Minibinder variants against RimM

The target is ribosome maturation factor RimM from Eubacteriales, possibly a single domain of it.

Target sequence: MLAPYLLIGEITRPQGIRGEVKLRHYTDDPSRFETLEQVFVEKDGGYAPLVITGCRVHKDDVFLSLQGVADRDGAEKLRGLKLYVDRANARELTEDEVFIADILGAKAFDTQGNPIGTLREVLTPGSVDVFVLDTPRGTLMVPALKTVLLDIDPAQGKIVMDETRLEEVGLYEDRNSDAVSPDV

Starting binder: RDFAKIEEVDEDEDSMMMMMKWIISAIIFLMKLLEEESDDDDDDERRRRRYIRMLLRKLMQLMRQL

Co-folded model of the target and the binder:
Amino acid sequence: MLAPYLLIGEITRPQGIRGEVKLRHYTDDPSRFETLEQVFVEKDGGYAPLVITGCRVHKDDVFLSLQGVADRDGAEKLRGLKLYVDRANARELTEDEVFIADILGAKAFDTQGNPIGTLREVLTPGSVDVFVLDTPRGTLMVPALKTVLLDIDPAQGKIVMDETRLEEVGLYEDRNSDAVSPDV
Amino acid sequence: RDFAKIEEVDEDEDSMMMMMKWIISAIIFLMKLLEEESDDDDDDERRRRRYIRMLLRKLMQLMRQL
């Protein structure tokens, strides 16, 4: 299932006295905020726009000015607020890239169609990304390599993995665990 | 980062070297996340840090087995 809005940051604190906020961002290039005209916030089961009136980027720090937020008291009310972008303004992806929000919760299968687990997390250390799955055997950590991840279908929420490569470069929790949900 | 990259594999790199490479990189990444202290100690932040510590413990235990 493709998410209609993609998480790109979270307001962490006010900055100064004129309503600016500091943002924890999740982008690969924080300068993206300098070209956005608005972001979105979750509101009552949907998304509401929040107009950006100014942006400052300093190294990896992002500071936003928002319409209707003119002082520190207004900015303080926004602490913890998650910010999203609509897909029309999302980063353009290459064929080798996929939004994490589109694949969290995806079901993974081997090449024979046997279920492996569910994608719970993606770590992005800057070198090889790591897919973290919940499986009946426990946690499975998988390097994001084309020889391991044979197909990723965000629309169907499905991932196909090569079971042989998975055994070679993946990392299973080798403890026998009690079944968490034995009556599935 | 809000997107994942699916990487090509160097044909000369064996599986043990690949495992060590991504495990070490993941350990360093998780340690850096834990170093990012927040004065705000809300429940979501504490839950996130516990999850990160759990992942880190698993990686370090398995690295010792390699």

No binder here has been made or tested; all structures and binding effects are predicted.

Calculations indicate that E7S with R48K strongly favors complex formation. Binder loop position 7 keeps its backbone hydrogen bonds to target A144 and K146, which need no particular side chain. In the binder's second helix, K48 lets go of target E121 and R47 takes over the salt bridge. Shedding a negative charge may suit this acidic target, but the contacts do not explain so large a gain. Both swaps carry forward into the reference, the best design so far.

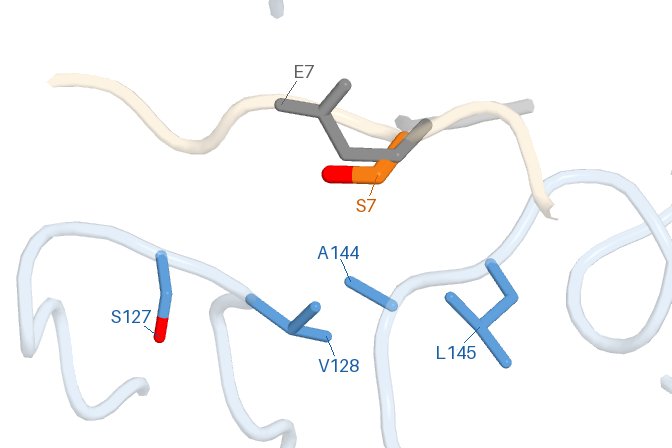
E7S near target S127, V128, A144 and L145, with the old side chain gray, the new one orange and target residues blue. Throughout, dashed lines are the polar contacts of just the one model drawn; the description keeps to bonds found in a majority of the models.

For the R1H and Y51N variant, predicted binding deteriorates sharply. At the binder's N-terminus, histidine loses the salt bridge to target D129. In the second helix, N51 still hydrogen-bonds to target E121 but no longer covers V132 and M141, and R47 loses its bridge to E121. Uncovering that hydrophobic patch is a plausible cost, though the swaps are not separated.

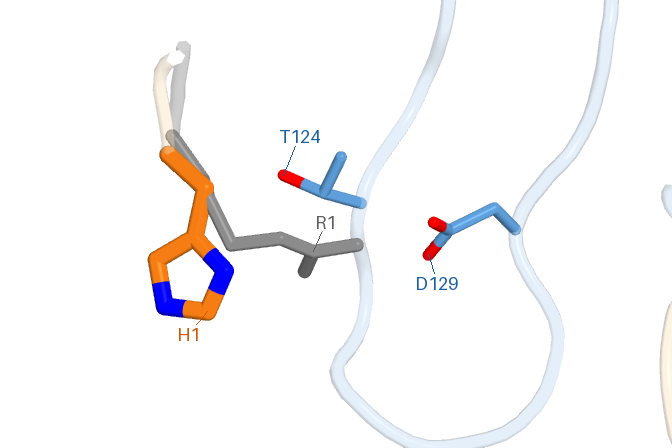
R1H with target T124 and D129.

My guess from the models is that D2N with Y51F strengthens binding. Binder N2 keeps the backbone pairing with target I100, adds hydrogen bonds to the backbones of L7 and Y26, and rests against F99. A neutral amide may fit this spot better than a carboxylate. F51 gives up the hydrogen bond to target E121 but still covers V132 and M141. Both swaps join the reference.

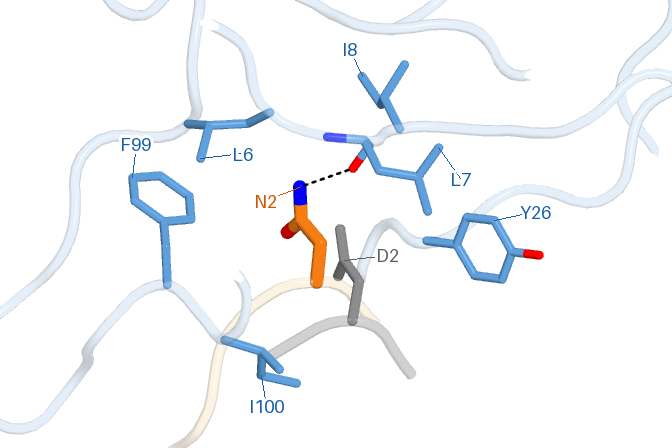
D2N with target L6, L7, I8, Y26, F99 and I100.

Together, R1S and S25G are calculated to be neutral toward complex formation. Binder S1 stays against target T124 without the D129 salt bridge. In the first helix, G25 loses the hydrogen bond to target S127 and only grazes P125. Neither polar contact seems essential, and the reference stands.

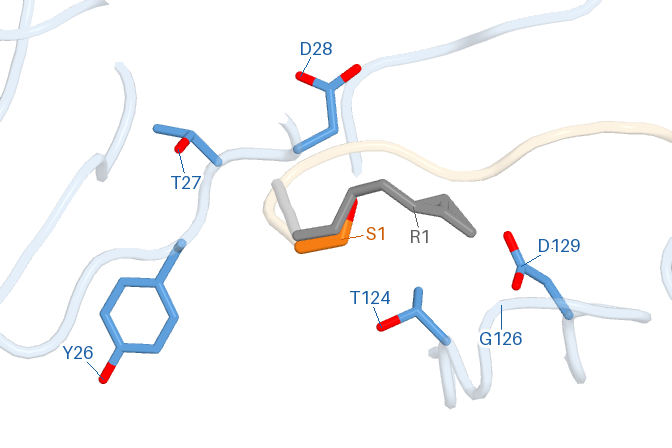
R1S with target Y26, T27, D28, T124, G126 and D129.

With F29Y and R57K, modelled binding probably persists unchanged. In the binder's first helix, tyrosine lies on target L123, T124 and P125 as phenylalanine does, adding a hydrogen bond to T124. In the second, K57 drops the salt bridge to target D174. These changes may cancel, or both may be minor.

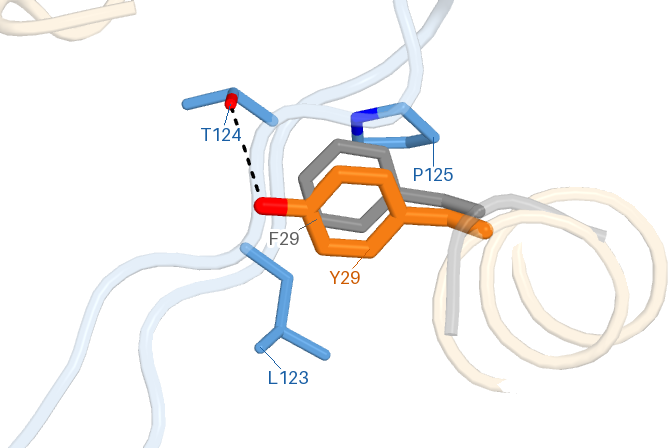
F29Y with target L123, T124 and P125.

I expect R1S with Q61K to leave binding about where it is. Binder S1 trades the bridge to target D129 for a backbone hydrogen bond to T124. Position 61, late in the second helix, has no lasting contact with either side chain.

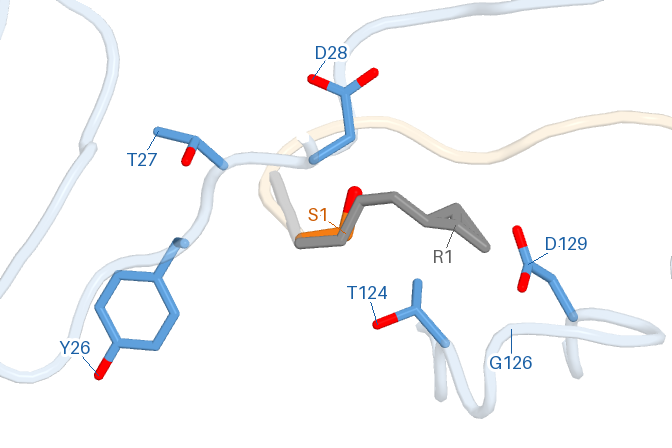
R1S beside target T124 and D129, with Y26, T27, D28 and G126.

The calculations indicate that combining S25G and F29Y disfavors complex formation, although each appears in an earlier neutral pair. Binder G25 again loses target S127, while Y29 keeps its packing with no added hydrogen bond. The second helix also changes: R47 and R50 lose their bridges to target E121 and E173, and F51 leaves M141. K48 picks up E121, apparently without making up the loss.

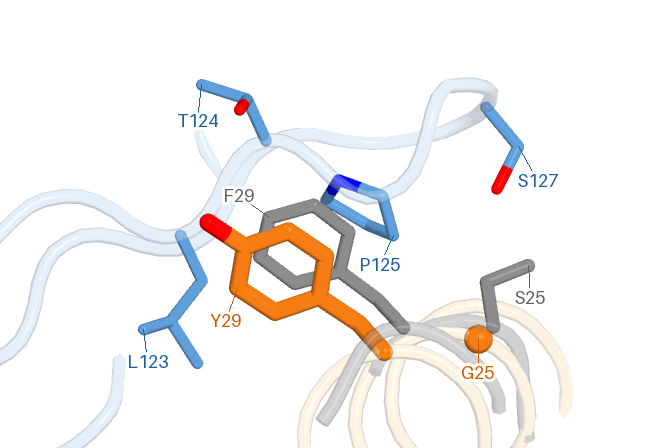
F29Y and S25G with target L123, T124, P125 and S127.

For F29Y with I52Y, predicted binding holds steady. Binder Y29 keeps the same target partners, though neighboring L30 slips off target L123. Position 52, in the second helix, stays clear of the target even with the larger ring.

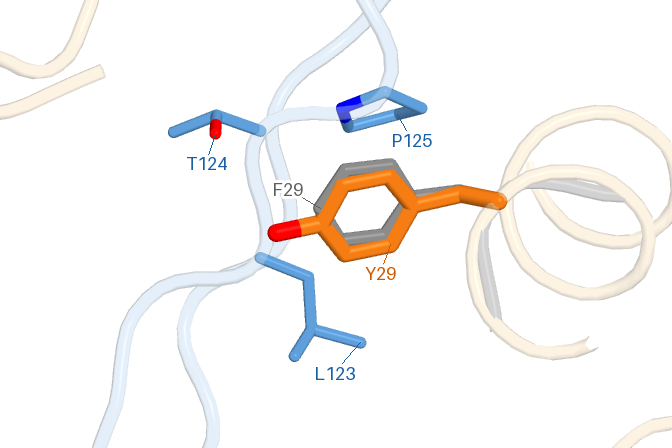
F29Y beside target L123, T124 and P125.

My reading of the models is that V9T with F51Y leaves binding unchanged. In the binder's loop, the more polar T9 loosens valine's packing against target L145 and T147. Y51 restores the hydrogen bond to target E121 and still covers V132 and M141. Since tyrosine and phenylalanine both serve here, the ring likely matters more than the hydroxyl.

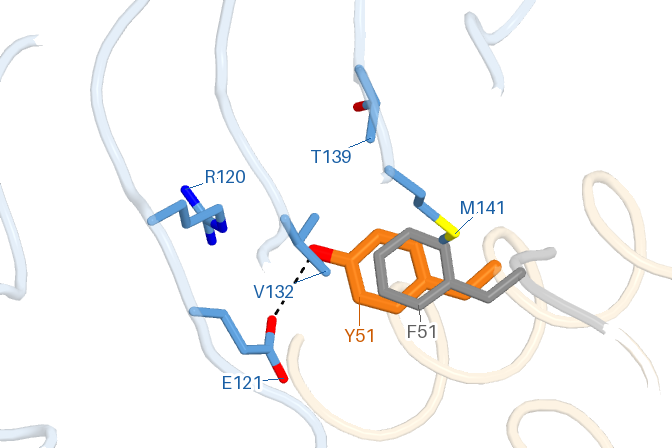
F51Y with target R120, E121, V132, T139 and M141.

L30Y with R57N computes as neutral toward complex formation. From the binder's first helix, Y30 keeps target L123 and reaches E121 with a hydrogen bond. Against that, N57 loses target D174, W22 loses V128 and F51 loses V132. This is another sign that the D174 salt bridge is dispensable.

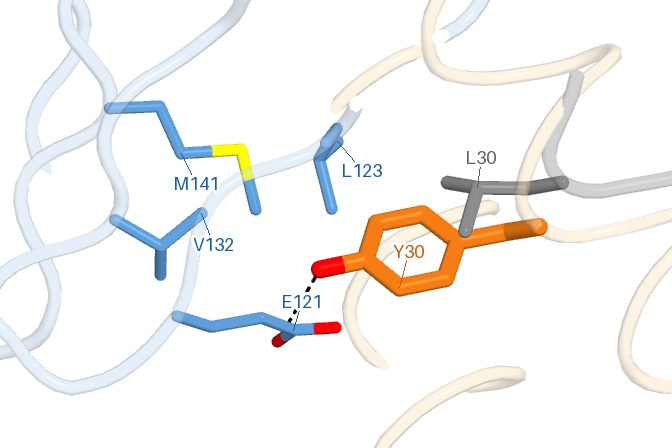
L30Y with target E121, L123, V132 and M141.

In the A26G and E37K variant, binding is predicted to stay much the same. Binder A26, in the first helix, only brushes target L123 and V130, so glycine has little to lose. Loop residue K37 puts a positive charge near target R24, at no evident cost.

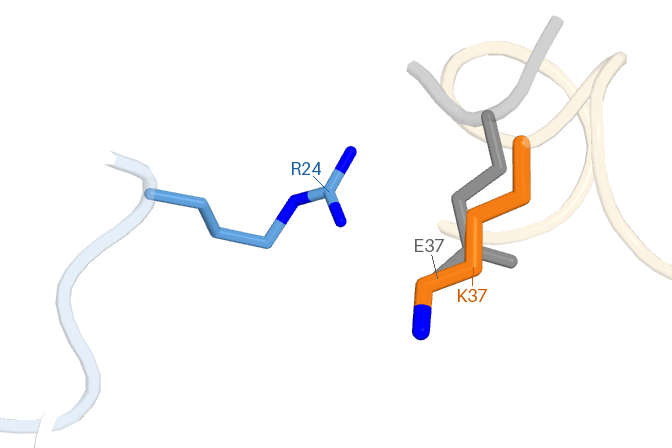
E37K with target R24.

I would predict that E8Q with F29M makes little difference to binding. Binder loop residue Q8 gives up the salt bridge to target K146 but also removes a like charge near D96, possibly an even trade. M29 covers target L123, T124 and P125, suggesting that this surface needs hydrophobic bulk but not necessarily a ring.

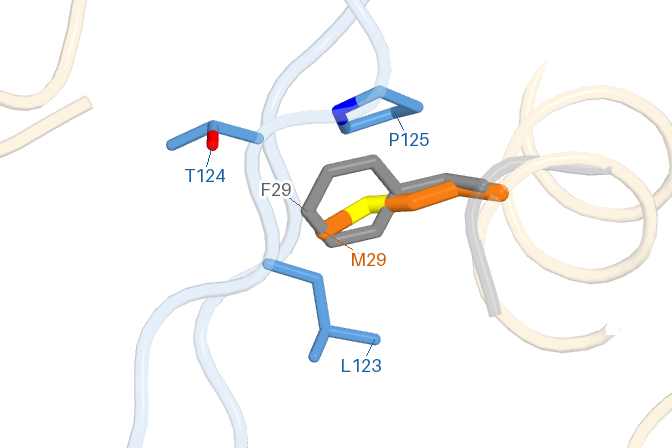
F29M with target L123, T124 and P125.

By calculation, I6L with L30E disfavors complex formation. Leucine at binder loop position 6 keeps the backbone bond to target D96 and the packing on A144 and I152, but exchanges L145 and K146 for L149. E30 nearly loses target L123, a hydrophobic partner ill suited to a carboxylate. Binder R47 and R50 also lose their salt bridges, and F51 moves from target V132 to L123. Either swap could be responsible.

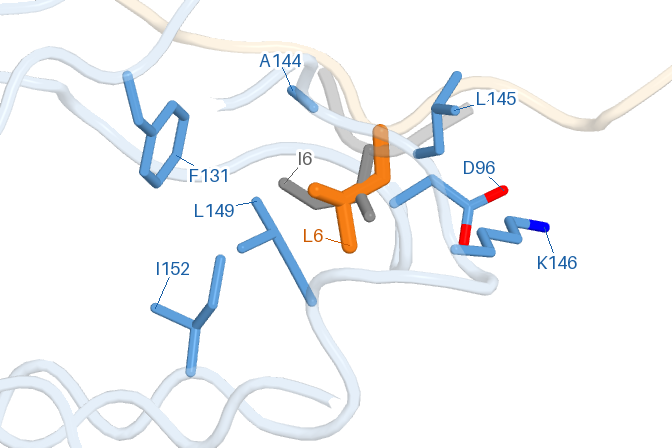
I6L with target D96, F131, A144, L145, K146, L149 and I152.

For W22Y with M54K, modelled binding falls off steeply. W22, in the binder's first helix, spans target V128, V130, M141, P143 and L171. The smaller tyrosine loses the packing on V128 and M141, despite a new hydrogen bond to the M141 backbone. In the second helix, M54 lies across target T139, M141, L171, Y172 and E173, whereas lysine offers only a salt bridge to E173. The R47 and R50 bridges go too, as does F51's contact with M141. Polar contacts appear to be a poor replacement for this hydrophobic core, though the blame cannot be divided.

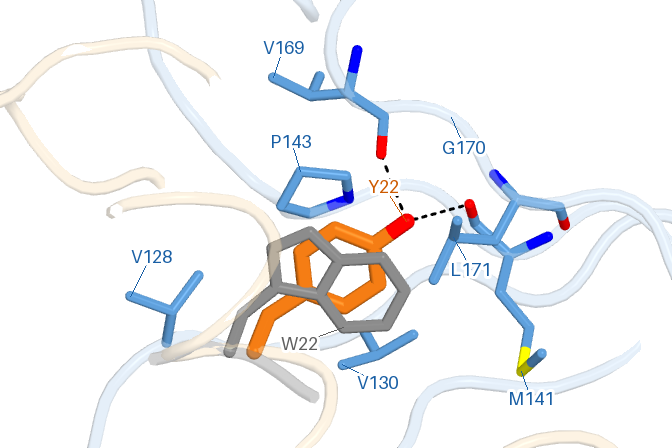
W22Y with target V128, V130, M141, P143, V169, G170 and L171.

My guess from the predictions is that R1N with R50Y leaves binding unchanged. Binder N1 replaces the bridge to target D129 with a backbone hydrogen bond to T124. In the second helix, Y50 holds target E173 by a hydrogen bond and packing, so a positive charge seems optional there.

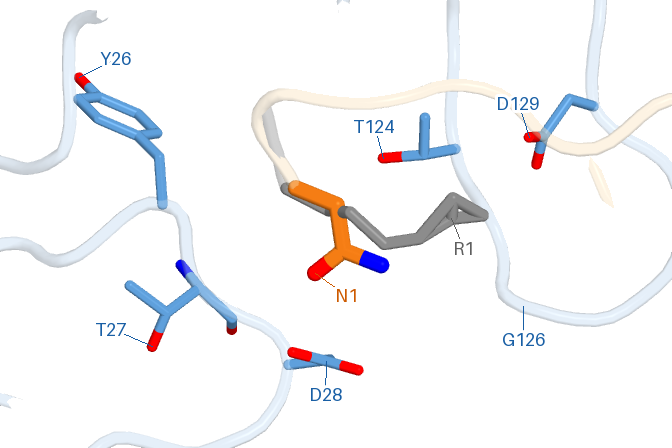
R1N with target Y26, T27, D28, T124, G126 and D129.

Calculations indicate that R1S with F29Y disfavors complex formation. Binder S1 loses target D129 and Y29 keeps its packing, much as in the neutral variants, so the local contacts do not explain the drop. Farther away, R47 and R50 again lose target E121 and E173, and F51 leaves M141, hinting at a less well seated second helix.

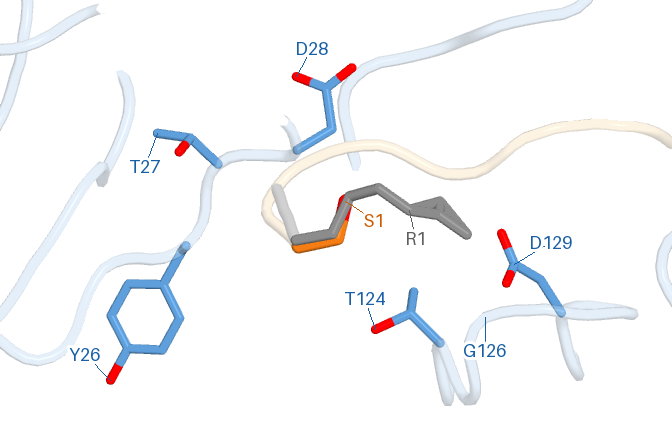
R1S near target Y26, T27, D28, T124, G126 and D129.

The best design overall carries D2N, E7S, R48K and Y51F. It is predicted to bind far better than the starting binder, with a confidently modelled interface.

Final binder: RNFAKISEVDEDEDSMMMMMKWIISAIIFLMKLLEEESDDDDDDERRKRRFIRMLLRKLMQLMRQL

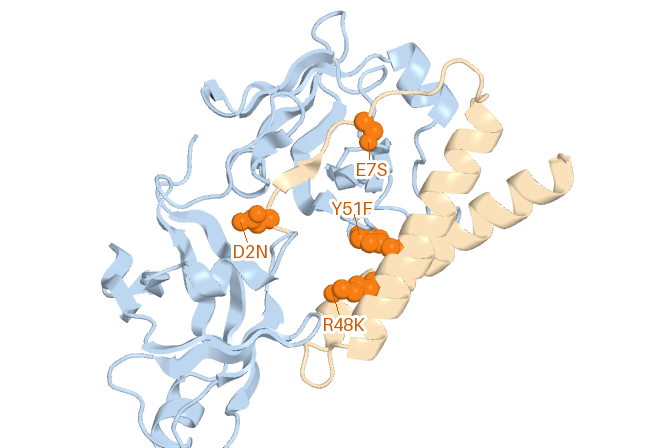
The final complex, target pale blue and binder pale orange, with side chains that differ from the start as orange spheres.

The predictions favor a binder whose N-terminal stretch pairs with the target backbone, through N2 to Y26 and I100, A4 to V98, I6 to D96, and S7 to A144 and K146. Neutral polar side chains at binder positions 2 and 7 accompany the gains, although neither swap is tried alone. Binder F3 and I6 supply hydrophobic packing along this stretch.

On the helices, the predictions favor nonpolar cover of the target surface around V130, V132, M141 and L171: tryptophan at binder position 22, an aromatic ring at 51 and methionine at 54. Target L123 to P125 suits phenylalanine or methionine at binder position 29, while tyrosine gives mixed results. Leucine or tyrosine serves at 30. Binder R47 should stay within reach of target E121, since their salt bridge is lost in every variant that fares worse. Positions 1, 8 and 57 can give up their salt bridges, and 52 and 61 look permissive. The swaps to avoid, each judged only within a pair, are those that shrink the rings at 22 or 51, put charge at 30 or 54, or reshape I6.